# Minibinder variants against a Paenibacillus DUF4367 protein

The target is a DUF4367 domain-containing protein from an unclassified Paenibacillus.

Target sequence: MKKILISLFCISSSIGFGYVYSSSLHTHDVHNHLGATIQSDSIAEELSIPELIVKGIVIEELPEVRRETGIYNPKVDTSYLVTPVKVKVEEVISGNLIENEIIYLQRKESTDKLKTNNEVVLMLNRTSDNFYWSYNFNDGVWQVDNGIVSSSTESKMLKGFKNTDATEFVEEIKEELNNSME

Starting binder: MYEVTSKIWDPDENTLELTIRDGDEVLKFVIDLDKDPALLDRLMPPGLNNAKASYETDDDGETTLYLKNEGGNRFAVVVDSDDVETLDEELRER

This is the structural model for those sequences.
């Protein structure tokens, strides 16, 4: 049975039609049924999504912080706890960063949280309050162990990098981004 | 591109109601969370604060809602056309 929700009386006071805005997002291959993460059409496109890609080392685990989702539920508190880490930035692979350190946010409930002394490659976006999230869940979180990168990503564009040499991984990122600049 | 101005999870209907706005154009989307039980887990974190939206309707009338949260995570949600409500006043005078 189809439904039309009547639960929200429209805010009728300031209805003015100045413009018809059409903002077309480019279509990726998203015509799969059921909600899905949008997939890029190429590695270069995927690597261009993060605002910042850095290589660094976790130097401090910070006290947990409560953050809001912005989703209202009268019966459920949708806020969540994060366990931030401070990352000393050793290299900015892509993007602009003035600071030598950033604060990376991760969920308190995560079992794969980064710890002090983890060497990482992070693909990040900046929050409005100057913290950093992975640009897309696990896809932006890469650990380096003995020169080998690992991630739990399921990204079709990125999963091929799993268990490869970290130096080659960084160089491939730079190469792909240089090509996307053309 | 629309801003997401209202994000209401109705626990009785188990729906996520999103209101999106671009100037005076306002649309409401109702997402049946029973059809996509993992959707909220994918939206959190960082949630939908300062989220942006767009949509497209294909030739079969199927509407896909595209969301981008403040952290840049991108989502696509297929919605039934009956679950989309336009709240704006049309300017088709003449």

All structures and binding outcomes here are computational predictions, plausible estimates rather than measured results.

## Leu44

Given leucine in place of Met44, the variant is expected to bind about as well as the reference, the best design so far (here the starting binder). In the binder's first helix, methionine only grazes target Thr69, Ile71 and Thr78. Leucine rests against both threonines, but only improvements are carried forward, so methionine stays.

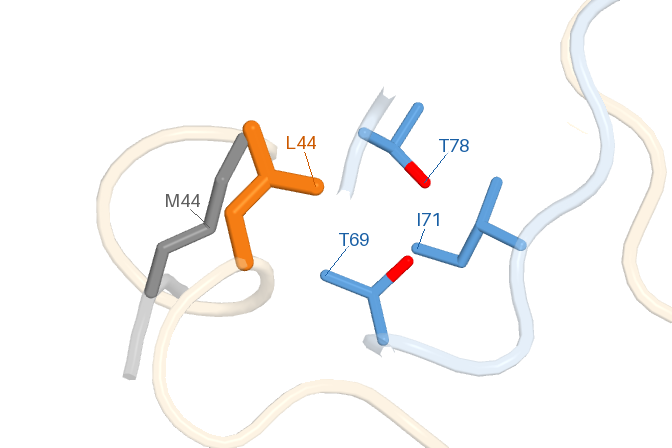
Leucine in place of Met44 near target Thr69, Ile71 and Thr78, with the old side chain gray, the new orange and the target blue. Dashes in these pictures mark polar contacts in a single prediction; a bond that most other predictions lack is treated as absent in the text.

## Asn24, Tyr48, Lys74 and Asp89

Asparagine in place of Asp24, tyrosine in place of Leu48, lysine in place of Arg74 and aspartate in place of Glu89 greatly reduce predicted binding. The variant cannot be placed reliably on the target. In the reference, binder loop residue Leu48 lies against target Ile71, while strand residue Arg74 touches target Ile38 and Ile49 and forms a salt bridge with Glu46. Disturbing these is the likelier cause, since the other two positions make no lasting contact.

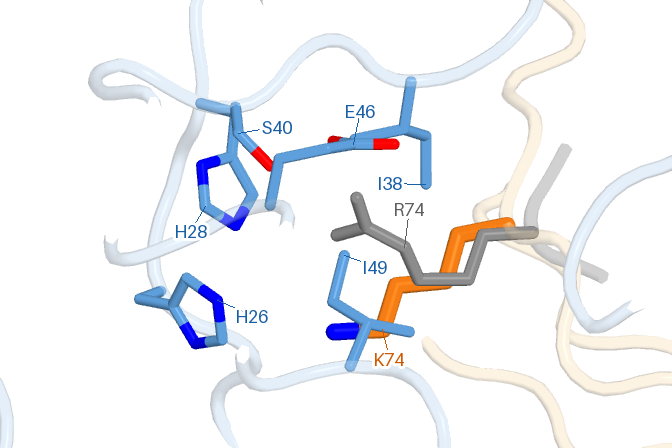
Lysine in place of Arg74, overlaid on the earlier pose near target Ile38, Glu46 and Ile49.

## Phe56, Asn82 and Tyr83

Phenylalanine in place of Glu56, asparagine in place of Asp82 and tyrosine in place of Asp83 are together likely neutral for binding. These strand and loop positions have no stable target contact before or after, and the reference stands.

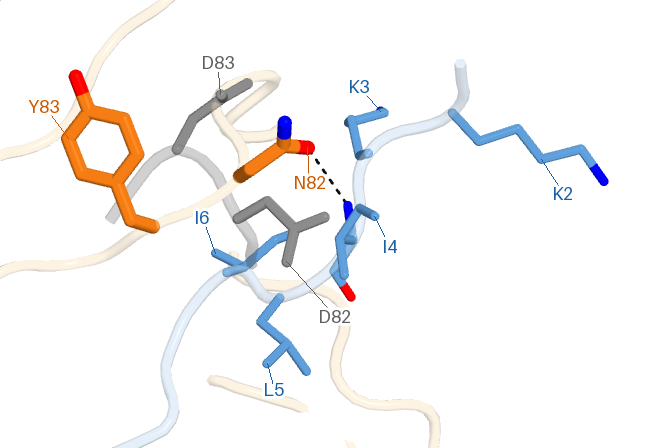
Asparagine and tyrosine in place of Asp82 and Asp83 near target Lys3 and Ile4, with the old binder overlaid on the new pose.

## Ala7

The binder with alanine in place of Lys7 is predicted to outbind the reference, and takes over that role. Both residues, in the first strand, touch target Ile71 and form a backbone hydrogen bond with Tyr72, so the long charged side chain appears unnecessary. The binder shifts and its Lys35 reaches target His33, but the contacts do not clearly explain the gain.

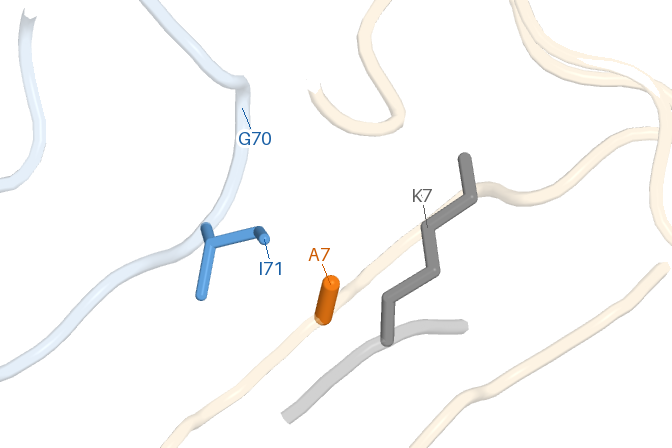
Alanine in place of Lys7 beside target Gly70 and Ile71.

## Asp11, Asp42 and Ala45

With aspartate in place of Pro11, aspartate in place of Arg42 and alanine in place of Pro45, affinity will probably increase. All three enter the reference.

In a binder loop, Pro11 merely lies against target Asn73 and Lys75, whereas aspartate hydrogen-bonds to the first and forms a salt bridge with the second. In the first helix, position 42 trades a hydrogen bond to target Gly35 for contact with Phe137, and Ala45 keeps proline's contacts with target Tyr80 and Arg107. The charge pairing is a plausible contributor, though no replacement is tested alone.

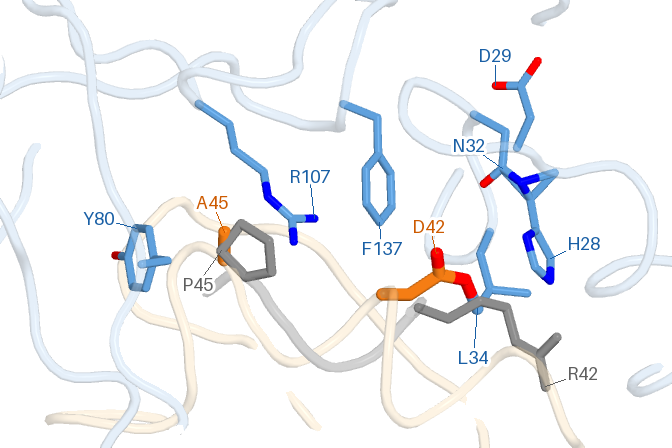
Aspartate in place of Arg42 and alanine in place of Pro45 near target Tyr80, Arg107 and Phe137.

## Arg45, Leu50, Leu62 and Val70

When arginine in place of Ala45, leucine in place of Asn50, leucine in place of Glu62 and valine in place of Glu70 are introduced, the modelled complex is much weaker. No dependable pose emerges. In the reference, binder loop residues Asn50 and Glu70 hydrogen-bond to target Ser128, and Glu70 pairs with target Arg67. Hydrophobic side chains cannot do either job, and arginine at 45 may also repel target Arg107.

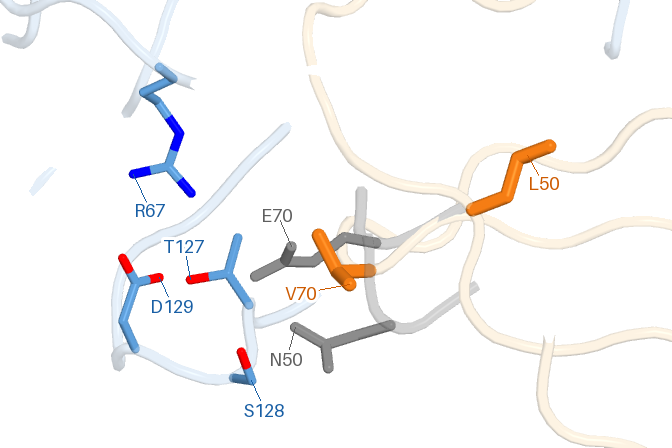
Valine in place of Glu70 and leucine in place of Asn50, overlaid on the earlier pose near target Arg67 and Ser128.

## Tyr16, Glu42, Leu62 and Val73

Given tyrosine in place of Leu16, glutamate in place of Asp42, leucine in place of Glu62 and valine in place of Asn73, the variant is expected to fall far short of the reference. In the binder's sixth strand, Asn73 hydrogen-bonds to the backbone of target Phe137, which valine's side chain cannot do. Glu42 also nearly loses touch with Phe137. These losses may outweigh Tyr16's closer contact with target Ile71; position 62 stays off the interface.

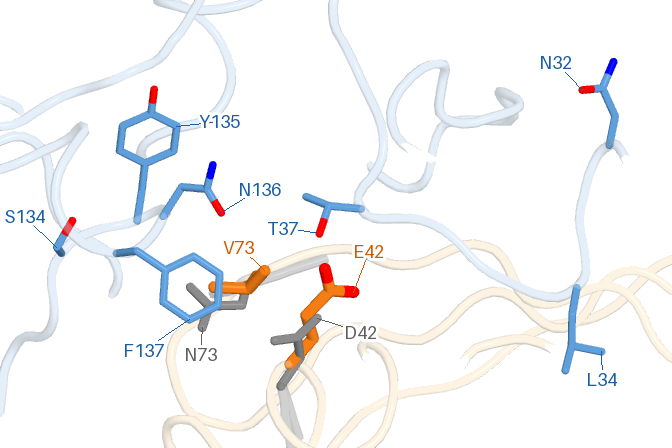
Valine in place of Asn73 and glutamate in place of Asp42 near target Asn136 and Phe137.

## Tyr36, Leu44 and Ala71

Tyrosine in place of Asp36, leucine in place of Met44 and alanine in place of Gly71 do essentially nothing to predicted binding. Binder loop residue Tyr36 newly reaches target His33, Gly35 and Ala36. Ala71, in another loop, keeps glycine's backbone bond to target Asn125 and adds contact with Trp133, while Leu44 keeps Thr78 but loses Thr69. The extra contacts bring no clear benefit, and the reference stays.

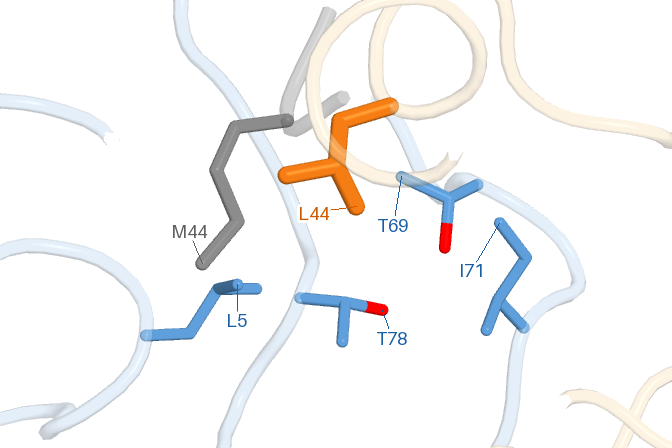
Leucine in place of Met44 near target Thr69, Ile71 and Thr78.

## Leu44, Val46 and Ala71

Leucine in place of Met44, valine in place of Pro46 and alanine in place of Gly71 are together likely detrimental to binding. Pro46, in the binder's first helix, sits against target Trp133 and makes a backbone hydrogen bond to Tyr80. Valine loses both and meets Phe137 instead. It is the main suspect, since the preceding variant tolerates the other two replacements.

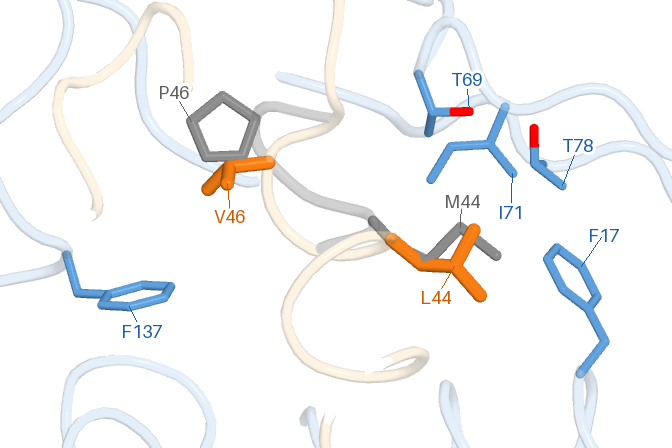
Leucine in place of Met44 and valine in place of Pro46 near target Thr78 and Phe137, with the old binder overlaid on the new pose.

## Tyr35, Glu46 and Asp76

The binder with tyrosine in place of Lys35, glutamate in place of Pro46 and aspartate in place of Ala76 is predicted to underperform the reference badly. Position 46 again leaves target Tyr80 and Trp133 for Phe137. Asp76, in the sixth strand, presses a charge against hydrophobic target Ile38, which alanine only brushes. Either change could be costly, while loop residue Tyr35 hardly reaches target His33.

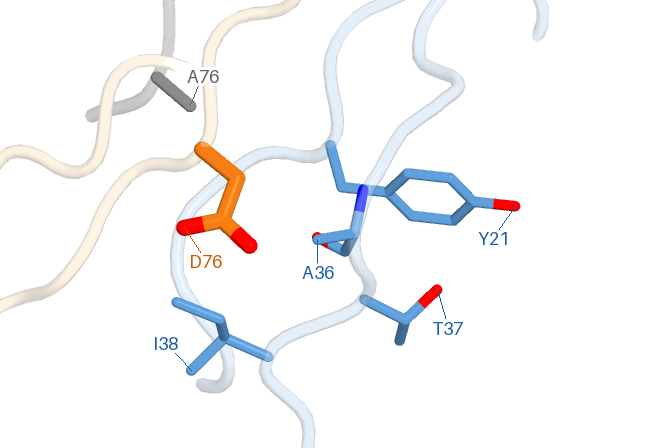
Aspartate in place of Ala76 near target Ala36, Thr37 and Ile38.

## Tyr36

With tyrosine in place of Asp36 alone, affinity will probably stay put. Aspartate has no lasting contact, whereas tyrosine lies against target His33 and Leu34 and hydrogen-bonds to the His33 backbone. Touching this target loop seems insufficient by itself, and the reference is unchanged.

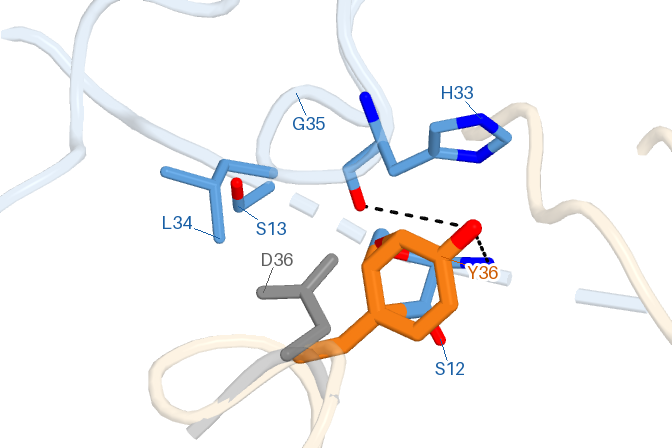
Tyrosine in place of Asp36 near target His33 and Leu34, with the old binder overlaid on the new pose.

## Ser42, Ser62 and Phe74

When serine in place of Asp42, serine in place of Glu62 and phenylalanine in place of Arg74 are introduced, the modelled complex is weaker. The shorter Ser42 only skims target Leu34 and Phe137, and position 74 moves from target Ile49 to Ile38, giving up its charge and hydrogen-bond donors. Either may matter; position 62 still makes no steady contact.

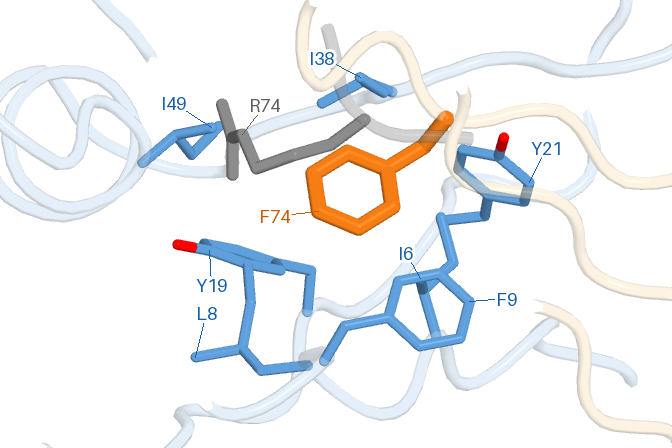
Phenylalanine in place of Arg74 near target Ile38 and Ile49.

## Val46

Given valine in place of Pro46 alone, the variant is expected to fall short of the reference. Once more, contact with target Phe137 replaces the Tyr80 hydrogen bond and the Trp133 contact, and binder Met44 loses target Thr69. In this background, proline's rigid ring may help keep the helix seated.

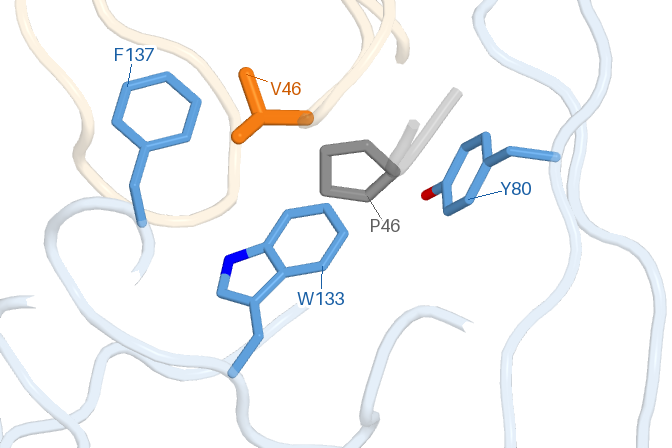
Valine in place of Pro46 near target Tyr80, Trp133 and Phe137.

## Gln48

Glutamine in place of Leu48 sharply reduces predicted binding. Leucine pairs its backbone with target Thr69 and rests its side chain on Ile71. Glutamine loses both, only brushing Thr69 and Tyr80. This isolated replacement suggests that hydrophobic contact with Ile71 anchors the binder's loop.

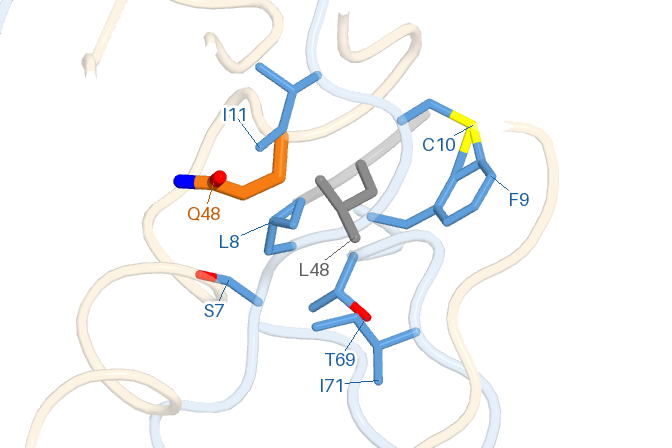
Glutamine in place of Leu48 near target Thr69 and Ile71.

## Tyr36, Val46, Ala71 and Tyr75

Tyrosine in place of Asp36, valine in place of Pro46, alanine in place of Gly71 and tyrosine in place of Phe75 are together likely beneficial for binding. This variant becomes the reference.

Here Val46 retains the bond to target Tyr80 and the contact with Trp133, which Ala71 also touches. Position 75, in the sixth strand, moves from target Phe137 to Ala36, and binder Tyr36 covers target Gly35 and Ala36. Binder Glu70 and Arg74 gain hydrogen bonds to target Trp133 and Ser40, respectively. Only Tyr75 is previously untried, but it is not isolated, and the combination may be what lets valine fit.

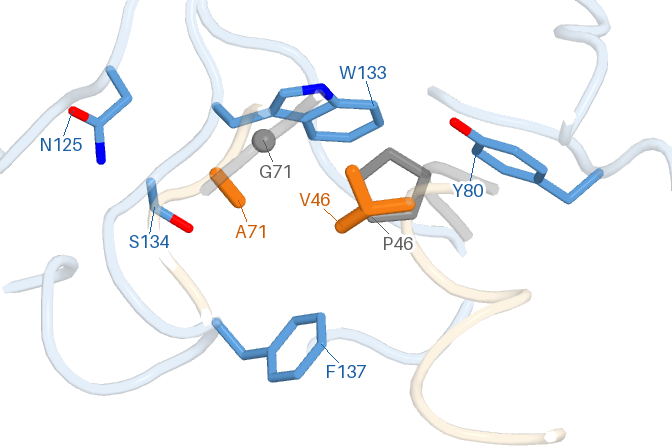
Alanine in place of Gly71 and valine in place of Pro46 near target Tyr80, Asn125 and Trp133.

## Leu44 revisited

The binder with leucine in place of Met44 is predicted to match the reference. Leucine keeps methionine's contact with target Thr78 and adds Ile71. Either hydrophobic side chain seems adequate, and methionine stays.

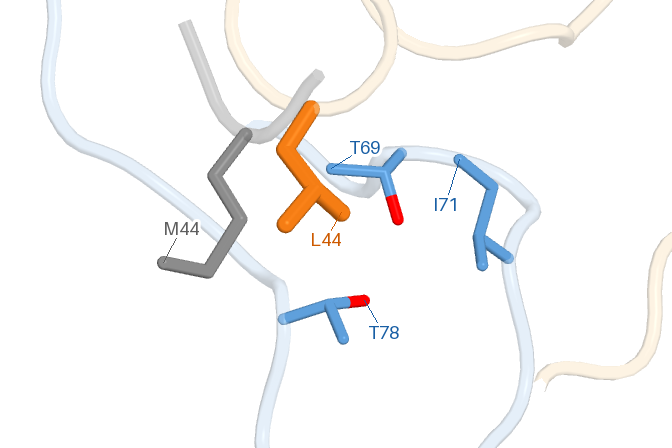
Leucine in place of Met44 beside target Thr69, Ile71 and Thr78.

## Lys6, Thr17 and Thr27

With lysine in place of Ser6, threonine in place of Glu17 and threonine in place of Leu27, affinity will probably remain about the same. These positions in the first three strands make no sustained target contact either way, and the replacements are not kept.

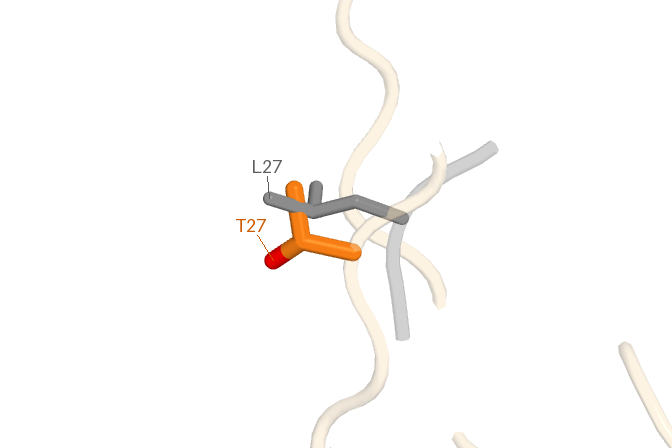
Threonine in place of Leu27, with no target residue close enough to draw.

## Gly7, Glu48 and Ser83

When glycine in place of Ala7, glutamate in place of Leu48 and serine in place of Asp83 are introduced, the modelled complex is far weaker. Gly7 and Glu48 keep their backbone bonds to target Tyr72 and Thr69, but both lose contact with Ile71. Position 83 remains off the interface. As with glutamine at 48, losing leucine's hydrophobic contact is a likely cause, and binder Leu40 reaching Ile71 does not compensate.

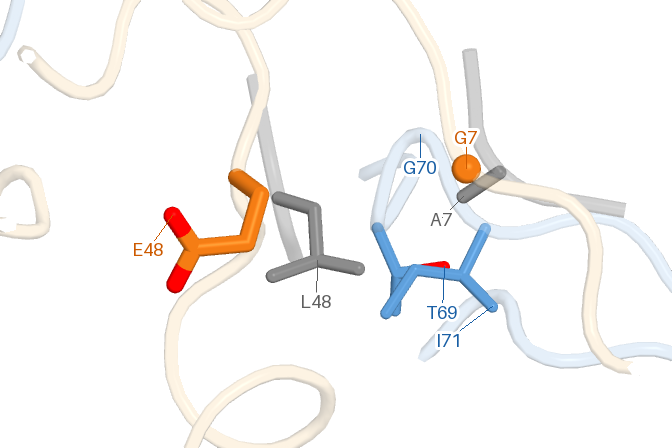
Glycine in place of Ala7 and glutamate in place of Leu48 near target Thr69, Gly70 and Ile71.

## The final design

The best design carries Ala7, Asp11, Tyr36, Asp42, Ala45, Val46, Ala71 and Tyr75. It has a confidently modelled interface and is predicted to bind far better than the starting binder.

Final binder: MYEVTSAIWDDDENTLELTIRDGDEVLKFVIDLDKYPALLDDLMAVGLNNAKASYETDDDGETTLYLKNEAGNRYAVVVDSDDVETLDEELRER

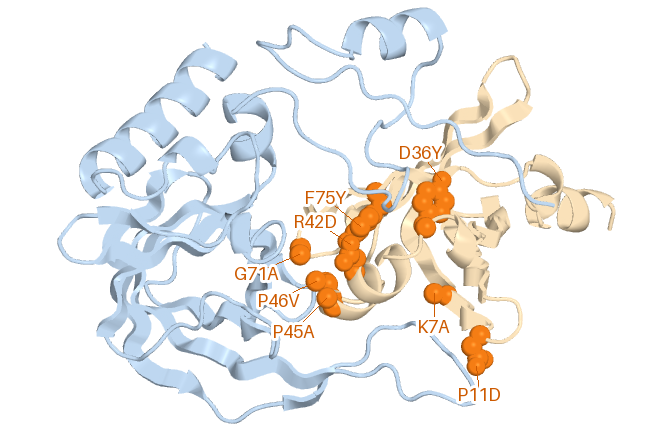
The final complex, with the target pale blue, the binder pale orange and side chains that differ from the start as orange spheres.

## What the target wants

The predictions favor backbone pairing with the target's Thr69 to Tyr72 loop through binder Ala7, Trp9 and Leu48, with nonpolar contact on target Ile71. Leucine at 48 has the clearest support, and alanine suffices at 7. A second stretch of pairing joins binder Arg74 and Ala76 to target Ile38 and Ala36.

Around these, the favored design sets acidic Asp11 and Asp12 against target Lys75, and polar Asn50 and Glu70 beside target Ser128. Binder Asn73 lies against target Phe137, and Arg74 pairs with target Glu45. Compact nonpolar residues at 45, 46 and 71 meet target Arg107, Tyr80 and Trp133. Valine at 46 is favored only alongside Tyr36, Ala71 and Tyr75, while 44 accepts methionine or leucine.

Above all, the predictions argue against polar side chains at 48. From combined replacements, they also caution against charges at 45, 46 or 76, hydrophobic residues at 50, 70 or 73, and replacing Arg74. Changes confined to positions off the interface offer no predicted gain.